# An Antibody Fv on an Aliidiomarina N-Acetyltransferase: Reading the Interface Residue by Residue

Target, an N-acetyltransferase from Aliidiomarina (possibly one domain of it): MPVHFRSLTCHDIDALIAIENACFVTDHLGRRSFRRLLQSPSAHLVGLQHQKTHALCAYALMLTRRNSAWWRLYSLAVDPKQQGQGLARILLQHCLQQAQKAAAQGMRLEVNVSNHSALALYYSCGFEVVDLLPQYYSDGADGFRMQLSFHP

Starting design, an antibody Fv (H: heavy chain, L: light chain, each numbered sequentially): VH: QVQLVQSGAEVKKPGASVKVSCKASGYTSSALMISWVRQAPGQGIEWMGWILLQFGITNYAQKVQGRVTMTTDRSTSTAYMDLRSLRSDDTAVYYCARFLKFSTSRSSYKDYEDVWGQGTTVTVSS VL: DVVMTQSPLSLPVTLGQPASISCRSSQSLLAFQGDSRLNWFQQRPGQSPRRLIYKASNLDSGVPDRFSGSGSGTDFTLKISRVEAEDVGFYYCMQYKTMPFTFGGGTKVEIK

Predicted structure:
Amino acid sequence: MPVHFRSLTCHDIDALIAIENACFVTDHLGRRSFRRLLQSPSAHLVGLQHQKTHALCAYALMLTRRNSAWWRLYSLAVDPKQQGQGLARILLQHCLQQAQKAAAQGMRLEVNVSNHSALALYYSCGFEVVDLLPQYYSDGADGFRMQLSFHP
Amino acid sequence: QVQLVQSGAEVKKPGASVKVSCKASGYTSSALMISWVRQAPGQGIEWMGWILLQFGITNYAQKVQGRVTMTTDRSTSTAYMDLRSLRSDDTAVYYCARFLKFSTSRSSYKDYEDVWGQGTTVTVSS
Amino acid sequence: DVVMTQSPLSLPVTLGQPASISCRSSQSLLAFQGDSRLNWFQQRPGQSPRRLIYKASNLDSGVPDRFSGSGSGTDFTLKISRVEAEDVGFYYCMQYKTMPFTFGGGTKVEIK
């Protein structure tokens, strides 16, 4: 499937909301949050765009902090209509390359302990479970904290 | 240094259940990820899943999902593997082992020691 | 599931001679950092498995340096430079990149 990476802008908010609403039942980002994140130097929104249709197929949101060398993968979502084509892996690998080029120590993320497909993806990329986060999600579900260190 | 000690051999009939224990000692406050594997007589090794000892969070191999339950007793630092609806092809030596890292601590070395229980022979025969 | 194929299945060897065991995976075992997520295990008769090699080429603590691992991605080799009597047993490769984690079928090393 021919796709390319691009940085997202406020013109992409409708598409971001569509993906977010299709992928998540709870804890999903709203329009106001995306507008704020797109203006923030501590937020990195990267999309996968279909080369022919220009449709946004997937997006990732990474967060940084001045007092941390760790990048945080906050969201990674693929349009359900585009799932099963390895797009999440492609986008995740790009995000890891961005963090590595920025001289980050590594990438961290949180994932619902029952999200087996996400766990499998992160493990296969080299992430390790480093903590359990009891009742981390708004519905009371537990999360794992996972990380991938560039400098073991 | 982590040590894993398993319960003794079991003989069961088809349709019964077996519960194998794995007592961990020598680990720190970090959560300990225990894998369960089995080895049928004269055959290779099959991974069944893992459990986080301190938290009871599990991941099962799809092949055994629905028949296996892994649990913990934090007060005794013991992991359990309960396999239900036993068949003759469940006859195997069952091992608990640590060969995957789960740690929140940082140290100057990144290697972690491979640790295996002594194995528990489960025989299923009519 | 990732299929792990070992060869040979049986490896009779003369004491003091080299031994070599091949392992192939149906999918790449490379992680993002470039390391291959492959372990080698030894199982002596009547004993639990013991890890010899992690990340395809790193020798575990306490393992004699006559053991070595090589390869990357899909093709891997375990070598014993000079086989000793205590090296008799089964040898298994295992991938730990993709769940379910899977083992090769094993190689029986014996002294002829």

Structures and binding effects alike are computed by a prediction model; none has been measured in a laboratory.

## CDR-H2, CDR-H3 and the light-chain loops

The first variant combines H:F55L and H:N59T in CDR-H2 with H:T104I in CDR-H3. Once these edits are introduced, the binder is predicted to become a much weaker binder, and the starting design remains the current lead. There, H:Phe55 packs against target Leu132, H:Asn59 grazes His116, and H:Thr104 grazes Val130 and Asp131. The variant has no reliable predicted placement, so its new contacts cannot be read. Leu is smaller than Phe and may cover Leu132 less well, but that alone hardly explains so large a drop.

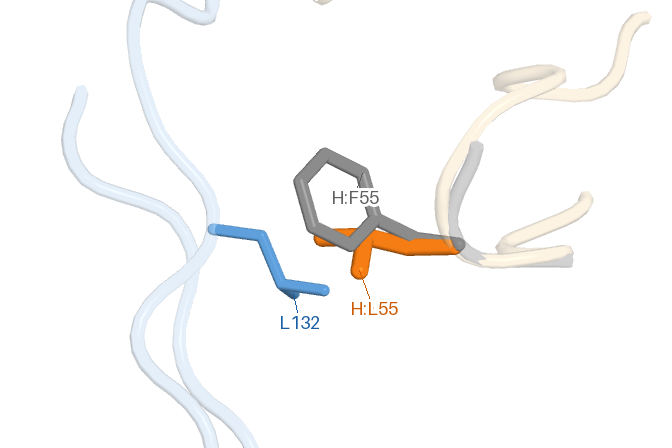
H:F55L beside target Leu132, with the old side chain in gray, the new one in orange and the target's residues in blue. Here and below, any dashes link polar atoms that lie close in one sampled model; a bond that most other predictions lack is treated as absent in the text.

The next variant joins H:K110M in CDR-H3 to L:K97S and L:M99L in CDR-L3. Together they likely make the binder much looser than the current lead, which is kept. H:Lys110 and L:Met99 have no lasting contact in the lead, whereas L:Lys97 lies against target Ser124, with the like-charged Arg89 close by. Ser is much shorter than Lys and may give up that packing. The model finds no dependable pose, and the size of the loss stays unexplained.

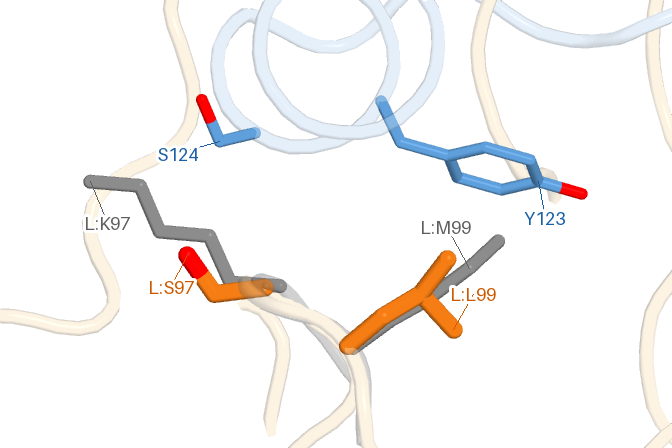
L:K97S and L:M99L, with target Tyr123 and Ser124.

H:F102I and H:K110F, both in CDR-H3, come next, along with L:M99L in CDR-L3. Introducing them is predicted to lower affinity for the target by a large margin, so the lead stands. Of the three original residues, only H:Phe102 has a firm contact, with target Val129. Ile is still hydrophobic but lacks the aromatic ring, which may matter here. With the variant's position uncertain, the three edits cannot be told apart.

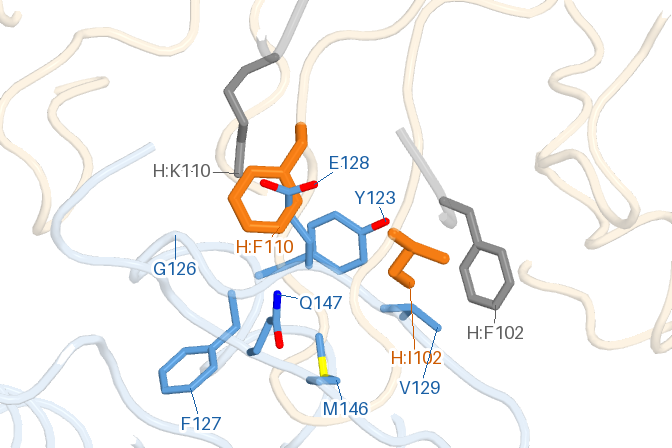
H:F102I and H:K110F, near target Tyr123, Glu128, Val129 and Gln147.

L:A31Y in CDR-L1 is paired with L:K97L in CDR-L3. The variant looks like a far worse binder than the current lead in the predictions, and neither edit is kept. L:Ala31 only skims target Ser124, Cys125 and Gly126, while L:Lys97 rests on Ser124. Tyr is far larger than Ala and may crowd this spot. Leu also removes a charge at 97, and without a trustworthy pose the two effects cannot be separated.

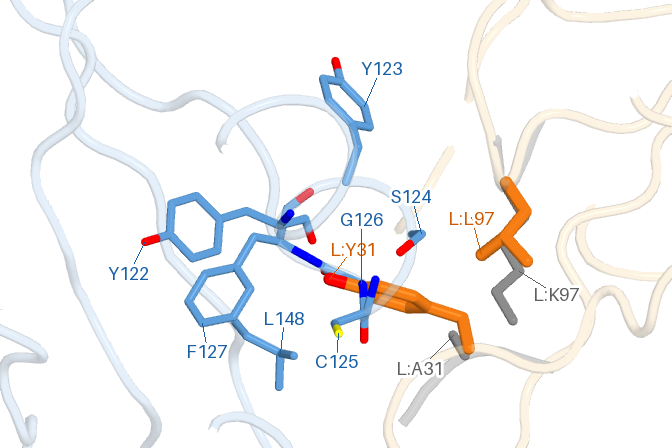
L:A31Y and L:K97L, around target Tyr123, Ser124, Cys125 and Gly126.

## CDR-H2 and its CDR-H3 neighbors

The following variant carries H:F55I in CDR-H2 with H:F102N and H:R106T in CDR-H3. Its binding is expected to decrease sharply relative to the current lead, which does not change. H:Phe55 and H:Phe102 pack on target Leu132 and Val129 respectively; H:Arg106 has no settled partner. Asn is polar and a poor substitute for Phe against a valine, a plausible part of the loss. No pose is predicted with confidence, so the share of each edit is unknown.

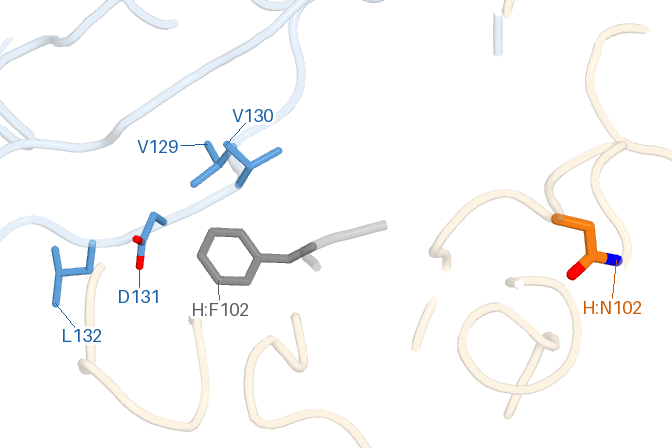
H:F102N, with target Val129, Val130, Asp131 and Leu132.

Two CDR-H2 edits, H:L52F and H:I57N, are tried together. Once they are introduced, the binder is predicted to become a much weaker binder, and the lead is retained. H:Leu52 packs on target Phe144, and H:Ile57 on Val113 and Leu132. Phe is bulkier than Leu and may fit less well at 52, but the model gives no firm placement from which to check this or to judge Asn57.

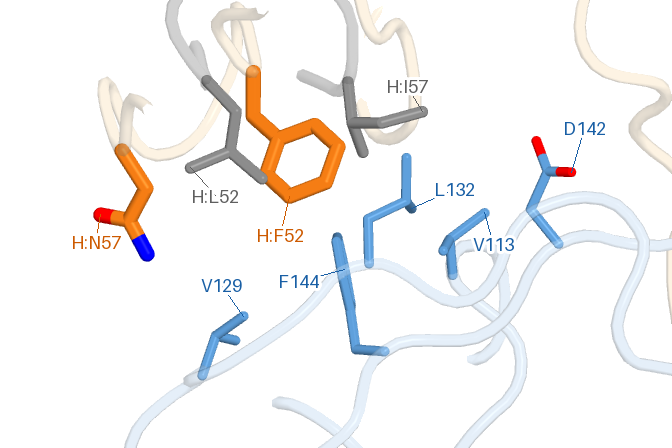
H:L52F and H:I57N, among target Val113, Leu132, Asp142 and Phe144.

H:L52I and H:F55K in CDR-H2 are now combined with H:R106H in CDR-H3. The three edits likely make the binder tighter than the running best, by a plain margin, and all are carried forward in a new current lead. H:Ile52 keeps the packing on target Phe144. H:Lys55 still lies against Leu132 and adds a salt bridge with Asp142, while H:His106 lightly touches Gln147. The new pairing of opposite charges is the likeliest contributor, though no variant isolates it.

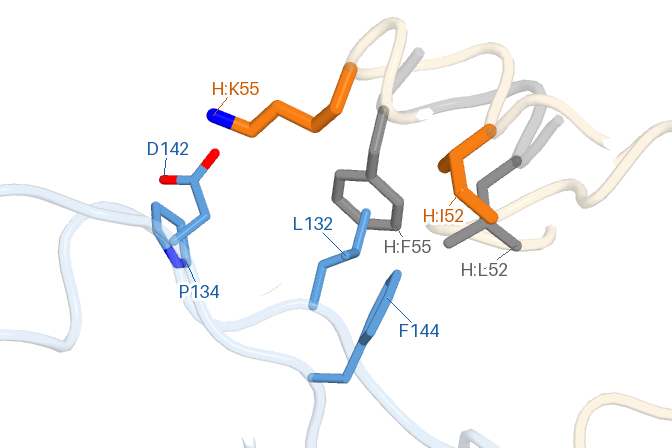
H:F55K and H:L52I, with target Leu132, Asp142 and Phe144.

## CDR-H1, CDR-H2 and the light-chain edge

One edit falls in each of three loops: H:A31Y in CDR-H1, H:I57E in CDR-H2 and L:Q33M in CDR-L1. Introducing them is predicted to keep affinity about where it was, and the lead is unchanged. H:Tyr31 extends H:Ala31's packing on target Leu132 to Asp131. H:Glu57 keeps Val113 but loses Phe144 and sits near the like-charged Asp142. L:Met33 retains Leu148 and adds Phe150, but gives up L:Gln33's side-chain hydrogen bond to the backbone of Ser149. These gains and losses may roughly cancel.

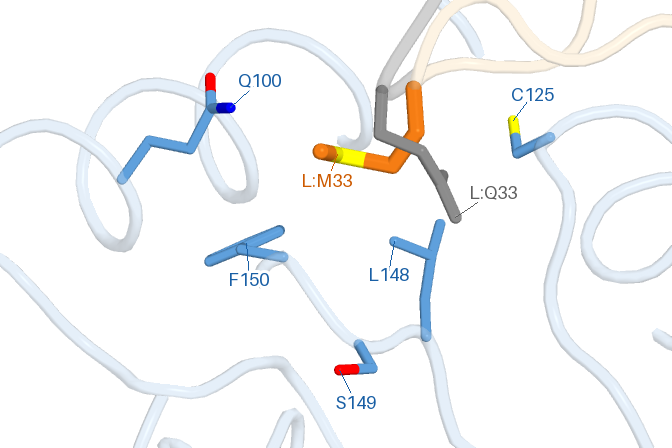
L:Q33M, with target Leu148, Ser149 and Phe150.

H:A31F in CDR-H1, H:I57V in CDR-H2 and L:T98S in CDR-L3 form the next variant. It looks like neither a better nor a worse binder than the current lead in the predictions, and that lead remains. H:Phe31 reaches target Val129 and Asp131 as well as Leu132. H:Val57 holds Val113 and Phe144 and adds Leu132; L:Ser98, like the Thr before it, merely brushes Ser124. Val and Ile are similar in character, which fits a small effect, although the added contacts bring no predicted gain.

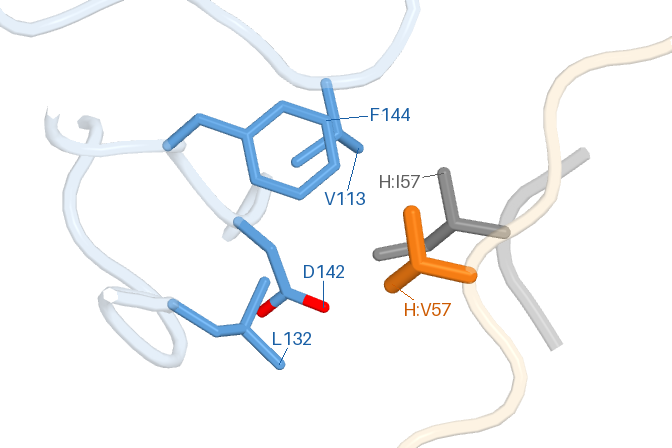
H:I57V, with target Val113, Leu132, Asp142 and Phe144.

## CDR-L1 and the CDR-H3 loop

H:S105D in CDR-H3 is paired with L:Q33N in CDR-L1. Binding is expected to increase plainly relative to the running best, and both edits enter the current lead. L:Asn33 preserves the packing on target Leu148 and the side-chain hydrogen bond to the backbone of Ser149. H:Asp105 loses the slight touch H:Ser105 had on Arg108 and Gln147, and H:Ile52 loses its packing on Phe144. Elsewhere, L:Arg37 gains side-chain hydrogen bonds to the backbones of Tyr123 and Phe127, which may outweigh those losses. Neither edit can be credited alone.

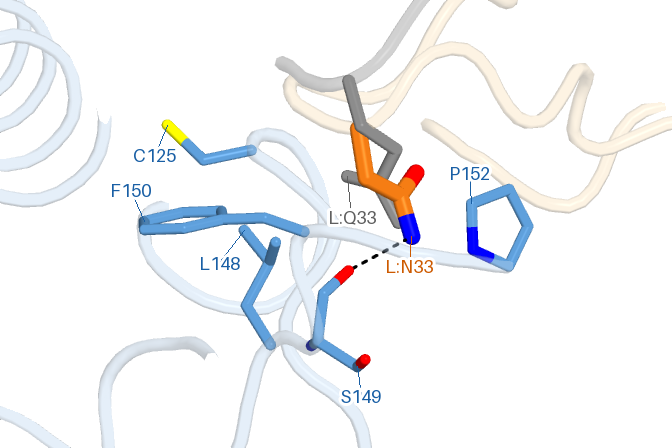
L:Q33N, with target Cys125, Leu148, Ser149 and Phe150.

The next variant brings H:I52F in CDR-H2 together with H:T104R and H:E113M in CDR-H3. With these edits the binder is predicted to become a weaker binder, and the lead stays in place. H:Phe52 packs on target Leu132, but H:Arg104 loses H:Thr104's light touch on Val130, and position 113 is without a steady contact before and after. Other heavy-chain residues gain packing, yet L:Asn33 loses its hydrogen bond to Ser149. That lost polar contact may contribute; the contacts do not settle the matter.

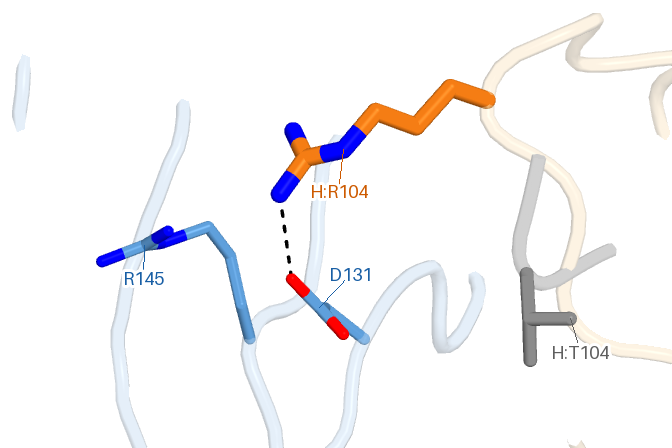
H:T104R, with target Asp131 and Arg145.

H:Q54K in CDR-H2, H:S108T in CDR-H3 and L:A31V in CDR-L1 are introduced together. They likely make the binder tighter than the running best, again plainly, and all three join the current lead. The two heavy-chain positions show no steady contact with either residue. L:Val31 turns L:Ala31's faint touch on target Cys125 and Gly126 into packing, and the backbone of L:Tyr96 gains a hydrogen bond to Tyr123. A modest increase in hydrophobic size at L:31 is a reasonable partial explanation, but the edits arrive together.

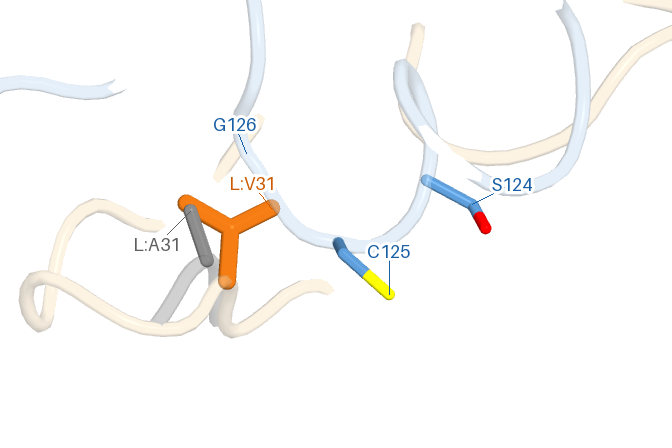
L:A31V, with target Ser124, Cys125 and Gly126.

## The center of CDR-H3

Three CDR-H3 edits follow: H:F102I, H:S103V and H:D111T. Introducing them is predicted to lower affinity for the target, and the lead is kept. H:Phe102 packs on target Val129 and Phe144 in the lead, while H:Ile102 has no steady contact. H:Val103 gains packing on Val130, but H:Lys101 loses its salt bridge with Glu128. Losing both an aromatic contact and a charge pairing probably costs more than the valine returns.

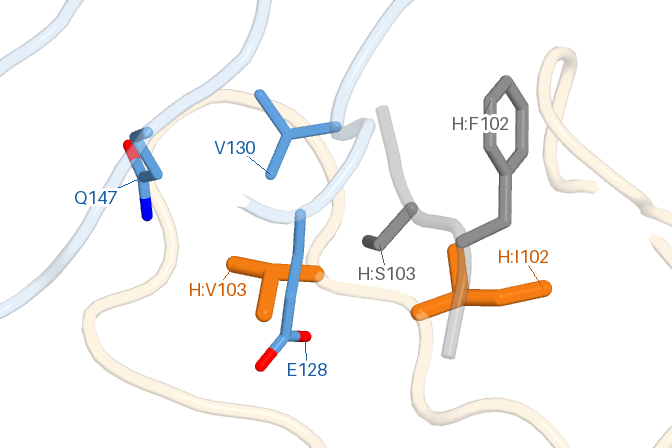
H:S103V and H:F102I, with target Glu128, Val130 and Gln147.

H:L100K and H:F102I in CDR-H3 are joined by L:Y96S in CDR-L3. The variant looks like a much worse binder than the running best in the predictions, and the lead does not move. H:Lys100 packs on target Glu128 and makes a side-chain hydrogen bond to the backbone of Val129. Against that, H:Ile102 trades Val129 and Phe144 for Asp131, the backbone hydrogen bond from L:96 to Tyr123 disappears, and so does the salt bridge between H:Lys55 and Asp142. The new contacts seem not to repay these losses.

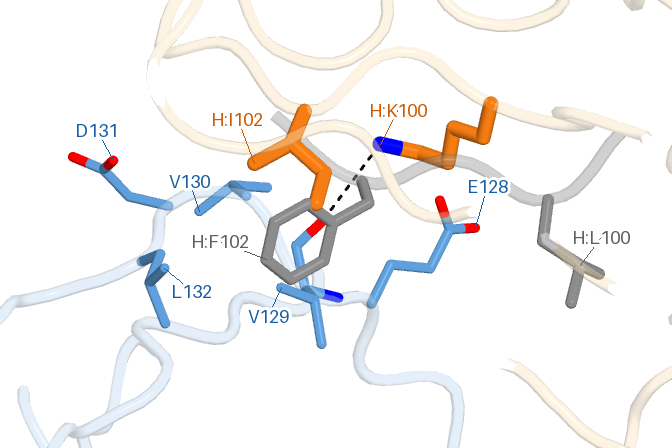
H:F102I and H:L100K, with target Glu128, Val129 and Asp131.

H:L100M, H:F102S and H:D105R all lie in CDR-H3. With them, binding is expected to decrease greatly relative to the current lead, which again holds. H:Met100 packs on target Tyr123, where H:Leu100 only skimmed it, and H:Arg105 touches Val130 as lightly as H:Asp105 did. H:Ser102, however, barely reaches Val129 and loses Phe144, which H:Ile57 also releases. Ser is small and polar, so it probably cannot replace Phe here.

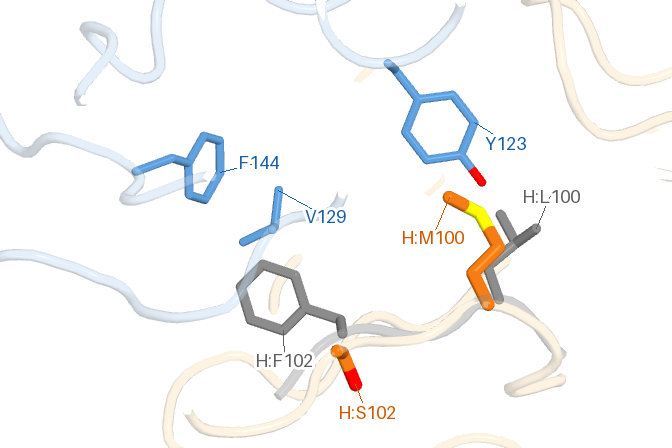
H:F102S and H:L100M, with target Tyr123, Val129 and Phe144.

## CDR-H2 with CDR-L1

H:I57W in CDR-H2 is combined with L:F32M and L:R37I in CDR-L1. Once they are introduced, the binder is predicted to become a much weaker binder, and none is carried forward. The whole binder is placed differently. H:Trp57 packs on target Ser117 instead of Val113 and Phe144. L:Met32 leaves Leu96, Gln97, Gln100, Leu148 and Phe150 for Asp131, and its backbone hydrogen bond moves from Cys125 to Val130. L:Ile37 packs on Leu132 but cannot make the side-chain hydrogen bonds of L:Arg37, a likely part of the loss.

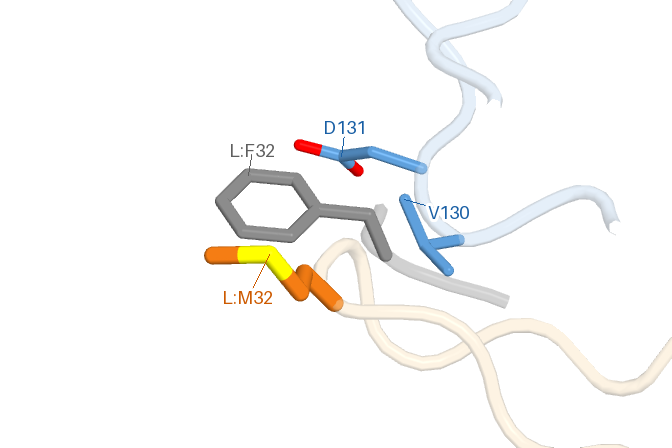
L:F32M, with target Val130 and Asp131.

## The final design

The overall best is the lead carrying H:L52I, H:Q54K, H:F55K, H:S105D, H:R106H, H:S108T, L:A31V and L:Q33N. It is predicted to bind far better than the starting design, with a confident interface.

Final design: VH: QVQLVQSGAEVKKPGASVKVSCKASGYTSSALMISWVRQAPGQGIEWMGWIILKKGITNYAQKVQGRVTMTTDRSTSTAYMDLRSLRSDDTAVYYCARFLKFSTDHSTYKDYEDVWGQGTTVTVSS VL: DVVMTQSPLSLPVTLGQPASISCRSSQSLLVFNGDSRLNWFQQRPGQSPRRLIYKASNLDSGVPDRFSGSGSGTDFTLKISRVEAEDVGFYYCMQYKTMPFTFGGGTKVEIK

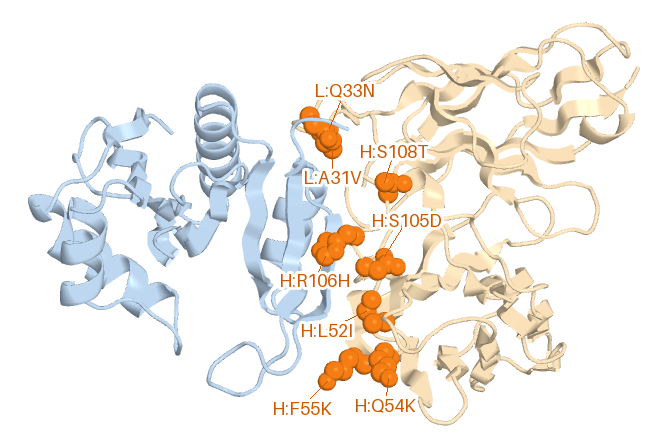
The whole final complex, with the target in pale blue, the binder in pale orange, and the side chains that differ from the start as orange spheres.

## What this target wants from a binder

The predictions favor an aromatic residue at H:102, against target Val129 and Phe144. Ile, Asn and Ser all appear there only in weaker variants, though always beside other edits. At H:52, a branched aliphatic such as Ile suits Phe144, while Phe features in two losing combinations. H:57 tolerates Ile, Val or even Glu in company; Asn and Trp occur only in much weaker variants.

Basic residues appear useful opposite the target's acids: H:Lys55 with Asp142, and H:Lys101 with Glu128. Leu and Ile at H:55 do poorly, again in combinations.

On the light chain, L:Phe32 fills a hydrophobic site around Leu96, Leu148 and Phe150, and L:Arg37 bonds to backbone at Tyr123, Gly126 and Phe127. Both are best kept, although their replacements were tested only together. L:31 favors a small hydrophobic residue such as Val over bulky Tyr, and L:33 a short polar one such as Asn, though Met there is part of a variant that holds level. Keeping L:Lys97 and L:Tyr96 is the cautious choice, since their replacements appear only in much weaker combinations.

Above all, the predictions advise against trading the H:102 aromatic or the charge pairings for new contacts nearby.